The starting design is a 118-residue nanobody set against a largely helical surface of its target, the UPF0122 protein HEPPS_02230 from Candidatus Hepatoplasma crinochetorum.

Target sequence: MNIKKINKLSKLTKYFDLYKLLLTEKQQQLFELYYFKDYSLTEIASFHNVSRTSVYDILKTAERNLVDLENKLKLNEINEELIKLIDKIEDKKLRDDFFNLLKKY

Starting nanobody: QVQLVESGGGLVQPGGSLRLSCVDSRSISDYRFSNWYRQAPGKERELVAALLSDGSTAYADSVKGRFTISRDNAKNTVYLQMRDLKPEDTAVYYCNLQKRGEFWLNPWGQGTQVTVSS

In silico complex, binder last:
């Protein structure tokens, strides 16, 4: 269990939750199996009747796409900044209104 | 409503112990990652401990063997037990609890200060 791997997992899964619908269906499926269901590349390859190398390449492309999407769209960065500003609001009702608005989307 | 509250920090002598707590009022148990970070003055925030939903843990090399992360689902609380504290552990400690599907509601709290000094 490597802390650097956990950092990568935490980042990529957060980006996936934000951007998964902008990935191909295959990328979404393989990402889910590998990062959320903890299947090996070999197991995923068997499920889909493809090579282990093909699964690896699809996952690496998905990872790159997620990082590129955040670099361009900044949704994670924007969310973190919005929460900081909302936390500074003294009026509890207004603060709750902003959190509820974020919750809708 | 959506609030992470870290607590348990303080001033402690080298070799001492502290237990940090992190409470999230909105959730019960479905966190995929329960992470503790720290940030010392002039340094980047670093991940020091992680607890995954399957119970596995990971620690930064600098704290391995001294820190223990755990979770009490009944209290919706994540703990960081720190032992044999060193001046190098002085930092603001933050928790970050990542639940799948709530990407807009994953805030950072204010953190809790840990100071290790004689």
């Amino acid at each position: 269990m490597n802390i650097k791997k956990i950092n990568k997992l935490s980042k990529l899964t957060k980006y996936f939750d934000l951007y998964k619908l902008l990935l191909t269906e295959k990328q979404q499926q393989l990402f889910e199996l590998y990062y959320f269901k903890d299947y090996s590349l070999t197991e995923i390859a068997s499920f889909h009747n493809v090579s282990r190398t093909s699964v690896y390449d699809i996952l690496k492309t998905a990872e790159r796409n997620l990082v590129d999407l955040e670099n361009k769209l900044k949704l994670n960065e924007i969310n973190e900044e919005l929460i900081k500003l909302i936390d500074k609001i003294e009026d509890k009702k207004l603060r709750d209104d902003f959190f509820n608005l974020l919750k809708k989307y | 409503q959506v609030q992470l509250v870290e607590s348990g920090g303080g001033l402690v002598q080298p070799g001492g112990s502290l237990r940090l707590s992190c409470v999230d009022s909105r959730s019960i148990s479905d966190y995929r990652f329960s992470n503790w970070y720290r940030q010392a003055p002039g340094k980047e925030r670093e991940l020091v401990a992680a607890l995954l939903s399957d119970g596995s843990t990971a620690y930064a090399d600098s704290v391995k063997g001294r820190f223990t992360i755990s979770r009490d689902n009944a209290k919706n609380t994540v703990y960081l037990q720190m032992r044999d504290l060193k001046p190098e552990d002085t930092a603001v400690y933050y928790c970050n609890l990542q639940k799948r599907g709530e990407f807009w509601l994953n805030p950072w709290g204010q953190g809790t200060q840990v100071t290790v000094s004689s």

The structures and binding effects described here are a computer model's plausible guesses, and none has been measured. Residues are numbered sequentially along each chain, not by an antibody scheme.

The binder's Phe33, Leu47, Ala50, Leu52 and Ala58 cover a hydrophobic patch around target Ile3, Ile6 and Leu9. Its CDR3 loop makes polar contacts through Gln98 and Arg100, then reaches toward the target's C-terminal end. Each mutant is compared with the parent, the best design so far, and all mutations are in the binder.

Leu52Val shortens a CDR2 side chain resting on target Ile6, and Pro107Leu replaces a CDR3 proline that grazes target Ile83. If this mutant were made, would it lose its grip?

Prediction: Yes, its grip is expected to loosen, so the parent stays. The mutant cannot be placed reliably on the target, but valine may fall short of Ile6, or the loop may miss proline's rigidity.

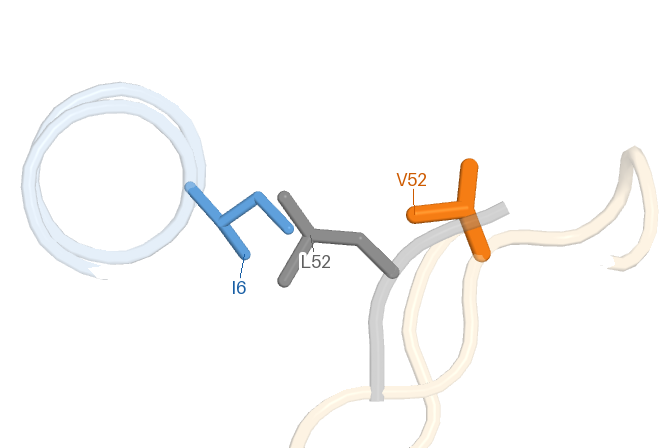
Leu52Val beside target Ile6, with the old side chain gray, the new one orange and the target blue. In every panel, a dashed line is a polar contact in that particular model; a bond that most other predictions lack is treated as absent in the text.

Arg32Tyr changes a CDR1 residue that touches target Phe36 and hydrogen-bonds to the Tyr35 backbone. Gln98Thr shortens a hydrogen-bond partner of target Ser10 and Thr13, and Trp104Ile removes a CDR3 ring lying against target Leu75, Asn79, Leu102 and Tyr105. Is this a better binder than the parent?

Prediction: No, it is modelled as poorer and is dropped. Its new contacts are uncertain, though threonine may be too short to keep glutamine's hydrogen bonds.

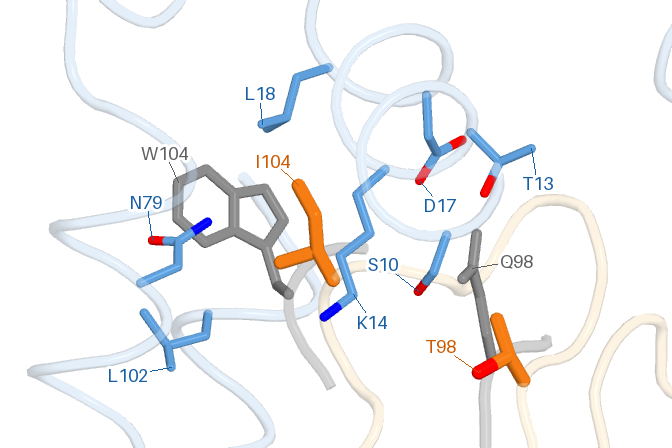
Trp104Ile and Gln98Thr with target Ser10, Thr13, Asn79 and Leu102.

Thr57Pro alters a CDR2 residue skimming target Met1. Arg100Phe replaces an arginine salt-bridged to target Asp17 and Glu32, and Leu105Asn a leucine against target Phe99 and Lys103. Is this mutant worse at binding?

Prediction: Yes, it is computed to be worse, and the parent stands. No dependable pose emerges. Phenylalanine cannot pair with acids and asparagine offers little hydrophobic surface, so either could contribute.

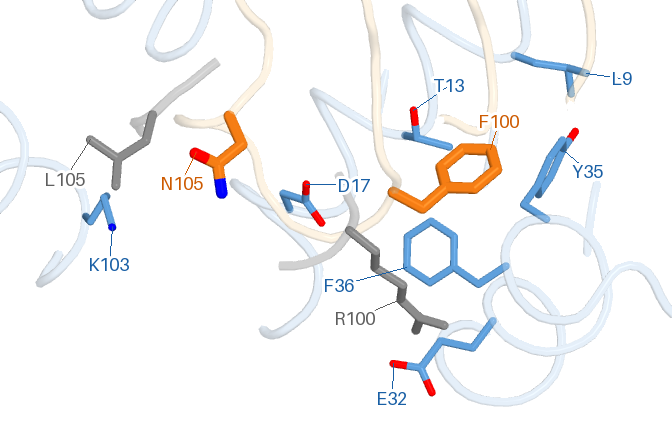
Arg100Phe and Leu105Asn with target Asp17, Glu32, Phe36 and Lys103.

Arg32Met removes the charge beside target Phe36, Phe33Asn replaces the CDR1 ring covering target Ile6, Leu9 and Ser10, and Trp104Gln replaces the ring against target Leu102. Does this mutant gain or lose affinity?

Prediction: It loses predicted affinity and is set aside. Its placement is unclear, but a small polar asparagine probably suits the hydrophobic patch poorly.

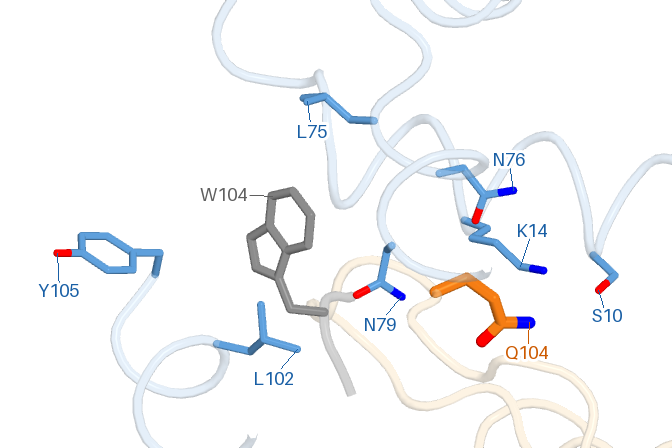
Trp104Gln, laid onto the parent's pose, near target Leu75, Asn79, Leu102 and Tyr105.

Arg32Gly deletes the side chain meeting target Tyr35 and Phe36. In CDR2, Ser56Ala changes a residue with no lasting contact, and Tyr59Gln one that brushes target Ile3. Do these mutations reduce affinity?

Prediction: Yes, modelled affinity seems to decrease, so none is kept. With no trustworthy pose, one can only suspect that glycine leaves Phe36 uncovered or slackens CDR1.

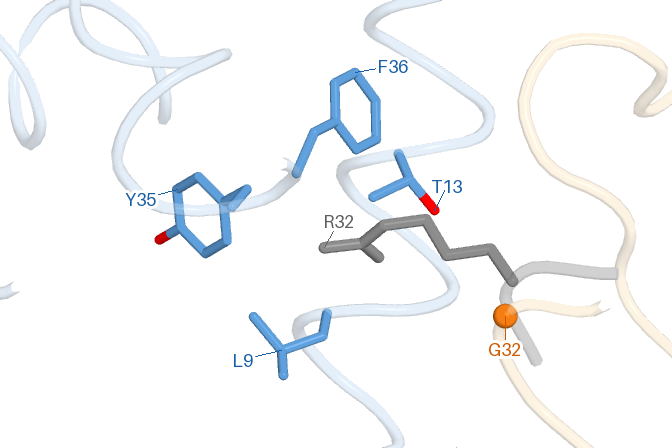
Arg32Gly with target Leu9, Thr13, Tyr35 and Phe36.

In CDR3, Gly101Leu adds a side chain where the backbone hydrogen-bonds to target Asp17, and Phe103Ile replaces a ring resting on target Asp17 and Leu18. Would this mutant's grip loosen?

Prediction: Yes, a looser grip is expected, and the parent remains. The new contacts are unresolved, but the loop may need glycine's flexibility to bring its backbone to Asp17.

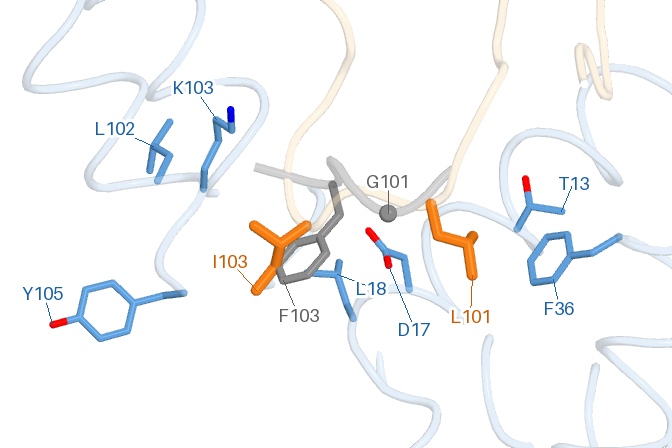
Phe103Ile and Gly101Leu near target Asp17 and Leu18.

Ser56Thr enlarges a residue without a regular partner, Trp104Tyr puts a smaller ring by target Leu102 and Tyr105, and Pro107Met replaces the proline near target Ile83. Does this version bind better than the parent?

Prediction: No, it is predicted to be the poorer binder and is discarded. It finds no clear position on the target, so contacts cannot say which mutation is responsible.

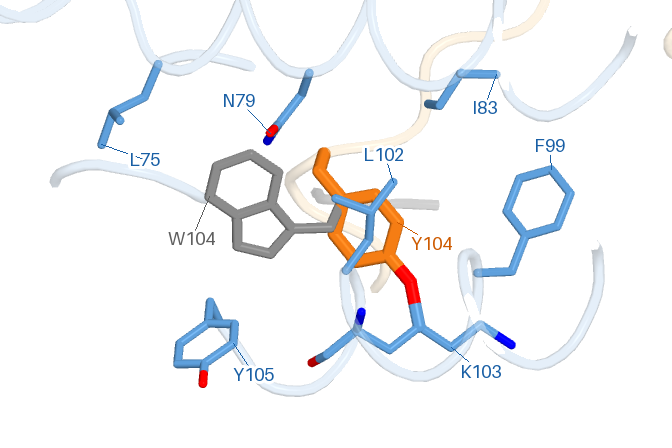
Trp104Tyr among target Leu75, Asn79, Leu102 and Tyr105.

Phe33Val shrinks the side chain over target Ile6 and Leu9, while Gln98Tyr replaces the amide bonded to target Ser10 and Thr13. Is this mutant worse at binding than the parent?

Prediction: Yes, its computed binding is worse, and neither mutation is kept. The pose is uncertain. Valine may cover too little of the patch, and tyrosine may be too bulky for glutamine's place.

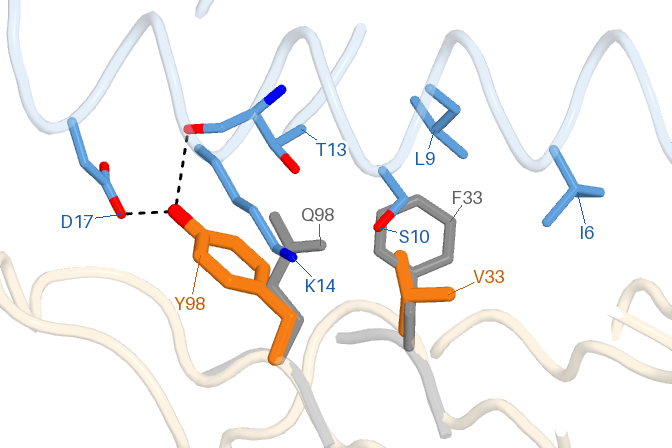
Gln98Tyr and Phe33Val with target Ile6, Leu9, Ser10 and Thr13.

Phe33Gly strips the ring from target Ile6 and Leu9, Leu52Ile reshapes another neighbour of Ile6, and Thr57Ile removes a hydroxyl near target Met1. Is affinity gained or lost?

Prediction: Affinity is predicted to fall, leaving the parent in place. No reliable structure shows why, though losing the whole phenylalanine side chain is a plausible cause.

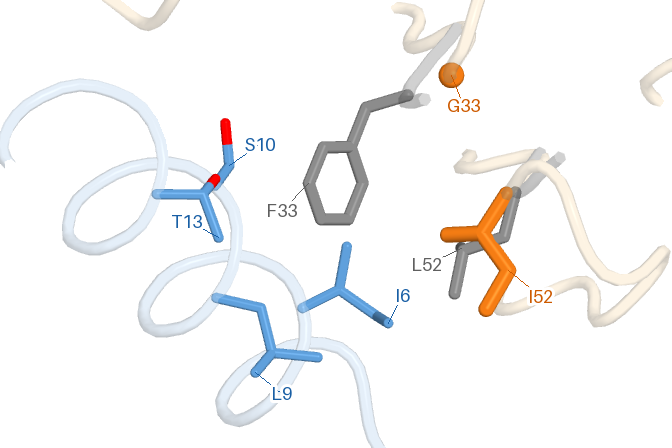
Leu52Ile and Phe33Gly, laid onto the parent's pose, with target Ile6, Leu9 and Ser10.

Ala50Ile and Ala58Phe enlarge CDR2 residues touching target Ile6 and Ile3, respectively. Phe103Tyr adds a hydroxyl to the ring on target Asp17 and Leu18. Do they reduce affinity?

Prediction: Yes, computed affinity seems to drop, and they are left behind. The fit is unresolved, but the alanines may already fill the available room.

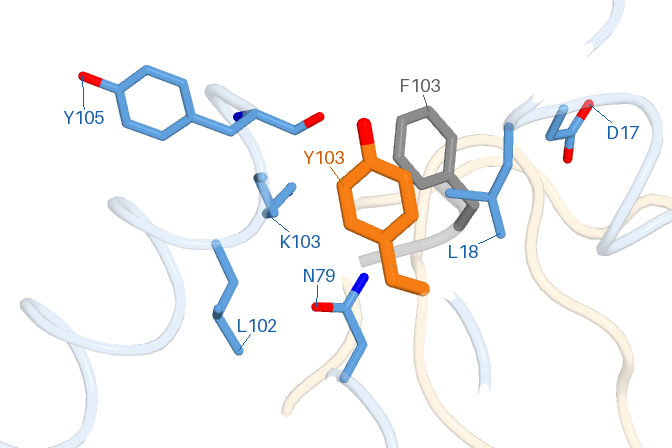
Phe103Tyr near target Asp17, Leu18 and Asn79.

Leu52Val trims the side chain on target Ile6, while Ala58Trp swaps the methyl on target Ile3 for a double ring. Would this mutant lose its hold?

Prediction: Yes, its hold is expected to weaken, so the parent continues. Its contacts cannot be trusted, but it shares valine 52 with one weaker mutant and bulk at 58 with another, making both suspects.

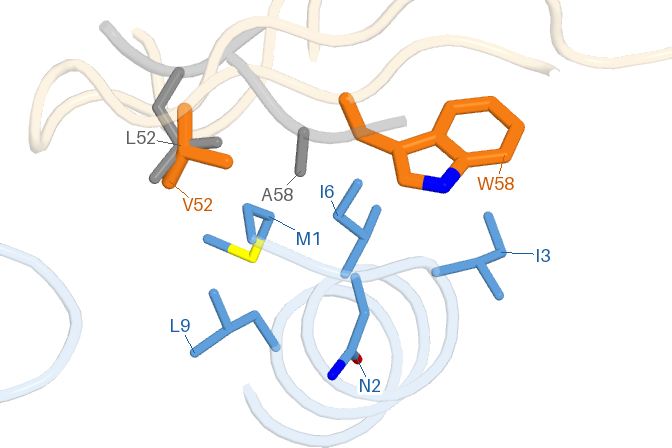
Ala58Trp and Leu52Val with target Met1, Ile3 and Ile6.

Tyr59Met and Asn106Phe change residues in glancing contact with target Ile3 and Asn79, respectively, and Trp104Tyr again reduces the ring by target Leu102. Is this the better binder?

Prediction: No, it is modelled as poorer and is not adopted. Without a settled pose the cause stays open, although both mutants carrying tyrosine 104 fall behind.

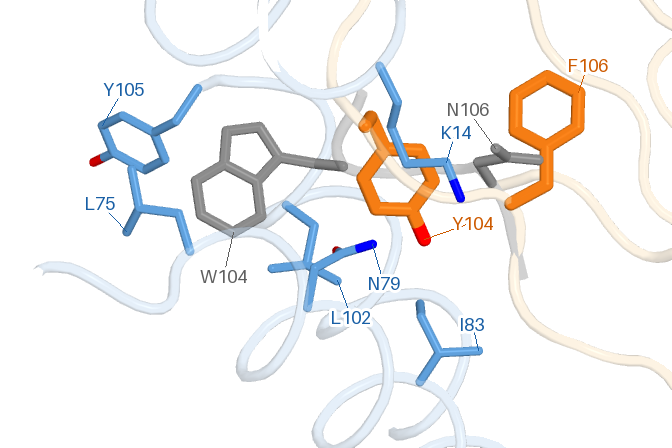
Trp104Tyr and Asn106Phe, laid onto the parent's pose, near target Asn79, Ile83 and Leu102.

Ala58Val adds bulk against target Ile3, Gln98Thr shortens the link to target Ser10 and Thr13, and Trp104His brings a more polar ring to target Leu75 and Leu102. Does this mutant bind worse?

Prediction: Yes, predicted binding is worse, and the parent is retained. The arrangement is doubtful, but crowding at 58 or lost hydrogen bonds at 98 would agree with earlier results.

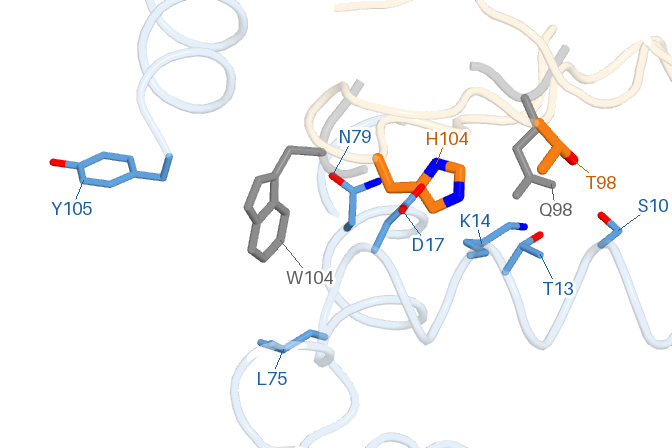
Trp104His and Gln98Thr, laid onto the parent's pose, with target Ser10, Thr13, Leu75 and Asn79.

Arg32Leu makes the residue on target Phe36 hydrophobic, Ser56Asn changes one with no stable contact, and Phe103Pro replaces the aromatic side chain on target Asp17 and Leu18. Does this mutant gain or lose affinity?

Prediction: It gains predicted affinity and becomes the parent, with all three mutations. Leu32 gives up the hydrogen bond to target Tyr35 but lies against both Thr13 and Phe36. Pro103 keeps the same two neighbours, and Asn56 remains unengaged. Elsewhere, Gln98 picks up contact with target Lys14, while Arg100 loses its salt bridge to target Asp17. Leucine may suit the aromatic surface and proline may stiffen CDR3 in a useful shape, but neither is tested alone.

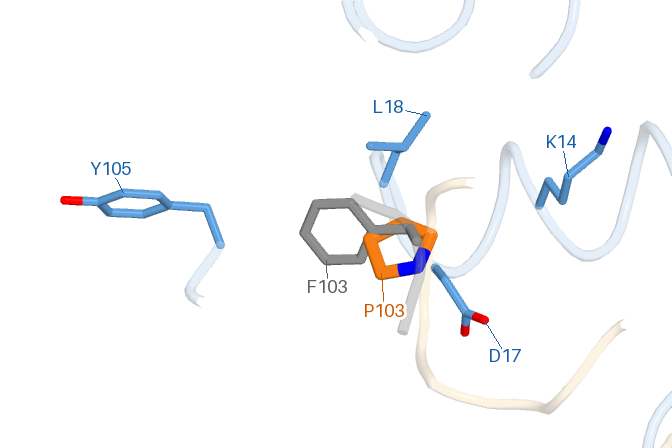
Phe103Pro with target Lys14, Asp17, Leu18 and Tyr105.

Arg100Phe replaces an arginine that now pairs with target Glu32 and leans on Phe36. Trp104Leu shrinks the side chain against target Asn79, Leu102 and Tyr105. Do these mutations reduce affinity?

Prediction: Yes, modelled affinity seems to fall sharply, and both are rejected. No convincing pose remains. As with the earlier Arg100Phe mutant, removing a positive charge from an acidic site is a likely contributor.

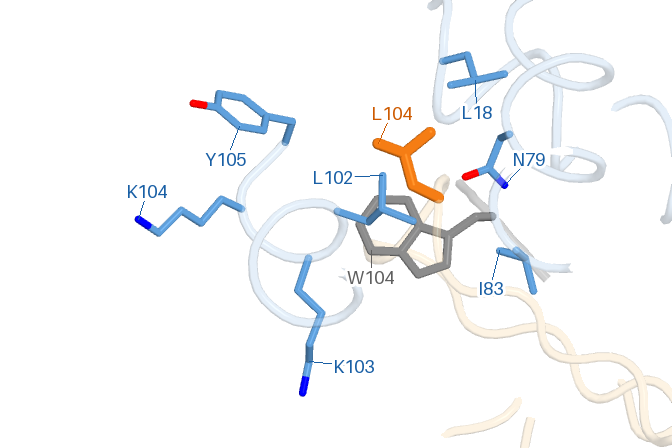
Trp104Leu among target Asn79, Ile83, Leu102 and Tyr105.

Ala50Ile enlarges the residue on target Ile6, Asn56Asp adds negative charge at a position without a steady partner, and Pro107Ile replaces a proline now resting on target Phe99. Would this mutant lose its grip?

Prediction: Yes, its grip is expected to loosen greatly, so the parent stays. Its contacts are unknown. Crowding at 50, a less constrained CDR3 and repulsion from target Asp38 are all possibilities.

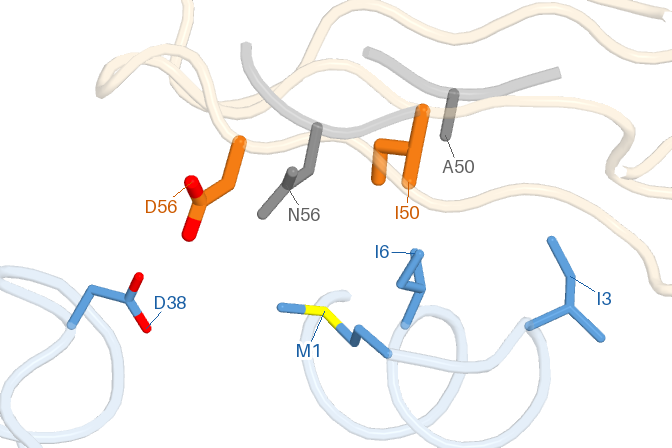
Ala50Ile and Asn56Asp with target Met1, Ile3, Ile6 and Asp38.

Tyr31Ala trims a CDR1 residue with no lasting contact, Ala58Gly removes the methyl on target Ile3 and Ile6, and Trp104Gly removes the ring against target Asn79, Leu102 and Tyr105. Is this a better binder than the parent?

Prediction: Yes, it is predicted to be far better and becomes the parent. Gly104 hydrogen-bonds through its backbone to target Asn76 and to the backbone of target Glu80, while Gly58 only skims target Met1, Ile3 and Ile6. Arg100 regains its salt bridge to target Asp17, and binder Glu102 meets target Lys103, though Leu47 leaves target Ile6.

Glycine may let CDR3 bend and approach the target in a way the other residues tried at 104 cannot. Because three mutations arrive together, Trp104Gly cannot be given the credit alone.

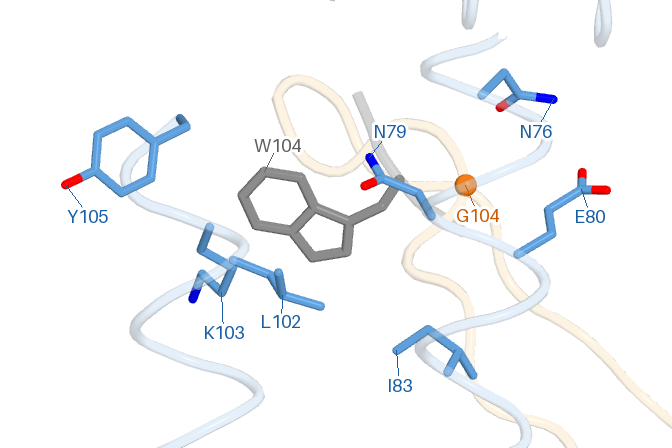
Trp104Gly with target Asn76, Asn79, Glu80 and Leu102.

Phe33Leu replaces the ring on target Ile6, Leu9 and Ser10, and Leu105Met lengthens a side chain now among target Asn79, Ile83, Leu102 and Lys103. Is this mutant worse at binding?

Prediction: Yes, it is computed to be worse and is dropped. Leu33 no longer reaches target Leu9, and Met105 trades target Asn79 for Phe99. Binder Leu47 and Leu52 gain contact with target Ile6 and Leu9, respectively, apparently without compensating. Phenylalanine may cover this patch best, though methionine's flexibility could also carry a cost.

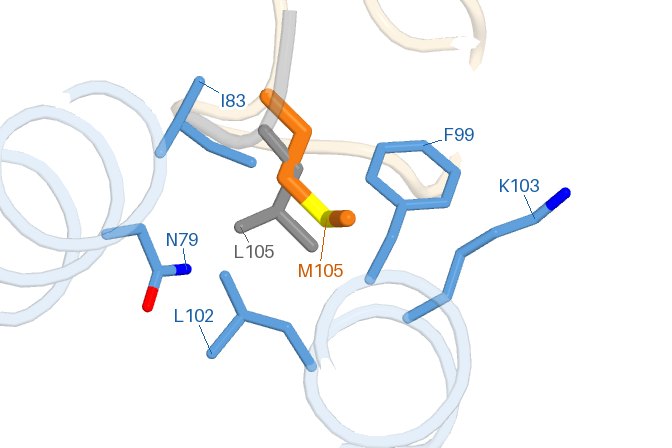
Leu105Met among target Asn79, Ile83, Phe99, Leu102 and Lys103.

Asp30Ser neutralizes a CDR1 residue with no regular partner, and Asp54Asn neutralizes a CDR2 residue close to the similarly charged target Asp38. Does the mutant gain or lose affinity?

Prediction: It gains modelled affinity, and both mutations are kept. Asn54 hydrogen-bonds to target Asp38, while Ser30 makes no steady contact. Turning repulsion into a hydrogen bond, with almost no change in size, probably explains the gain, although Asp30Ser may contribute.

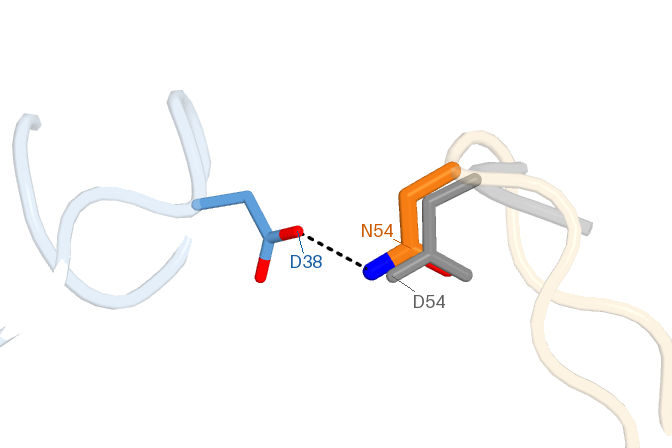
Asp54Asn beside target Asp38.

This mutant is the best design overall and is predicted to bind far better than the start, with a confidently modelled interface. It carries Asp30Ser, Tyr31Ala, Arg32Leu, Asp54Asn, Ser56Asn, Ala58Gly, Phe103Pro and Trp104Gly.

Final sequence: QVQLVESGGGLVQPGGSLRLSCVDSRSISSALFSNWYRQAPGKERELVAALLSNGNTGYADSVKGRFTISRDNAKNTVYLQMRDLKPEDTAVYYCNLQKRGEPGLNPWGQGTQVTVSS

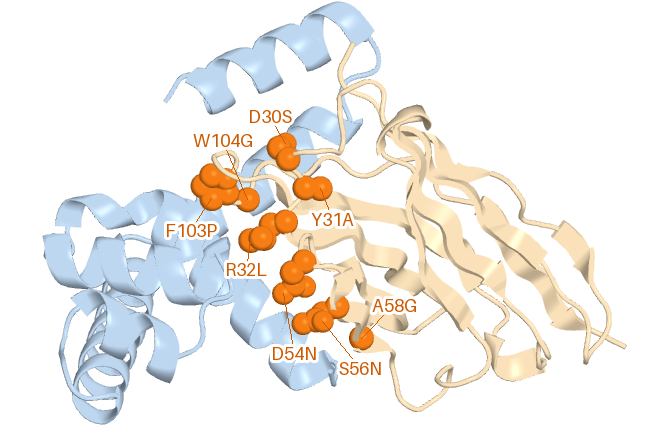
The final complex, with the target pale blue, the binder pale orange and side chains that differ from the start as orange spheres.

Against this target, the predictions favor closely fitted hydrophobic cover for Ile3, Ile6 and Leu9: a binder with phenylalanine at 33, leucines at 47 and 52, and small residues at 50 and 58. Nearby, they favor Leu32 against target Phe36, the amide of Gln98 for target Ser10 and Thr13, positive Arg100 for target Asp17 and Glu32, and a neutral hydrogen-bond donor at 54 for target Asp38.

Further along CDR3, they favor a loop that offers its backbone, with Gly101, Pro103 and Gly104 bonding to target Asp17, Asn79 and Asn76, respectively. Binder Glu102 pairs with target Lys103, Leu105 rests on target Ile83 and Leu102, and Pro107 on target Phe99.

The predictions argue against shrinking residue 33, enlarging 50 or 58, replacing Gln98, Arg100 or Pro107, and leaving an acid beside target Asp38. Since every mutant combines mutations, each preference is an inference from groups of changes.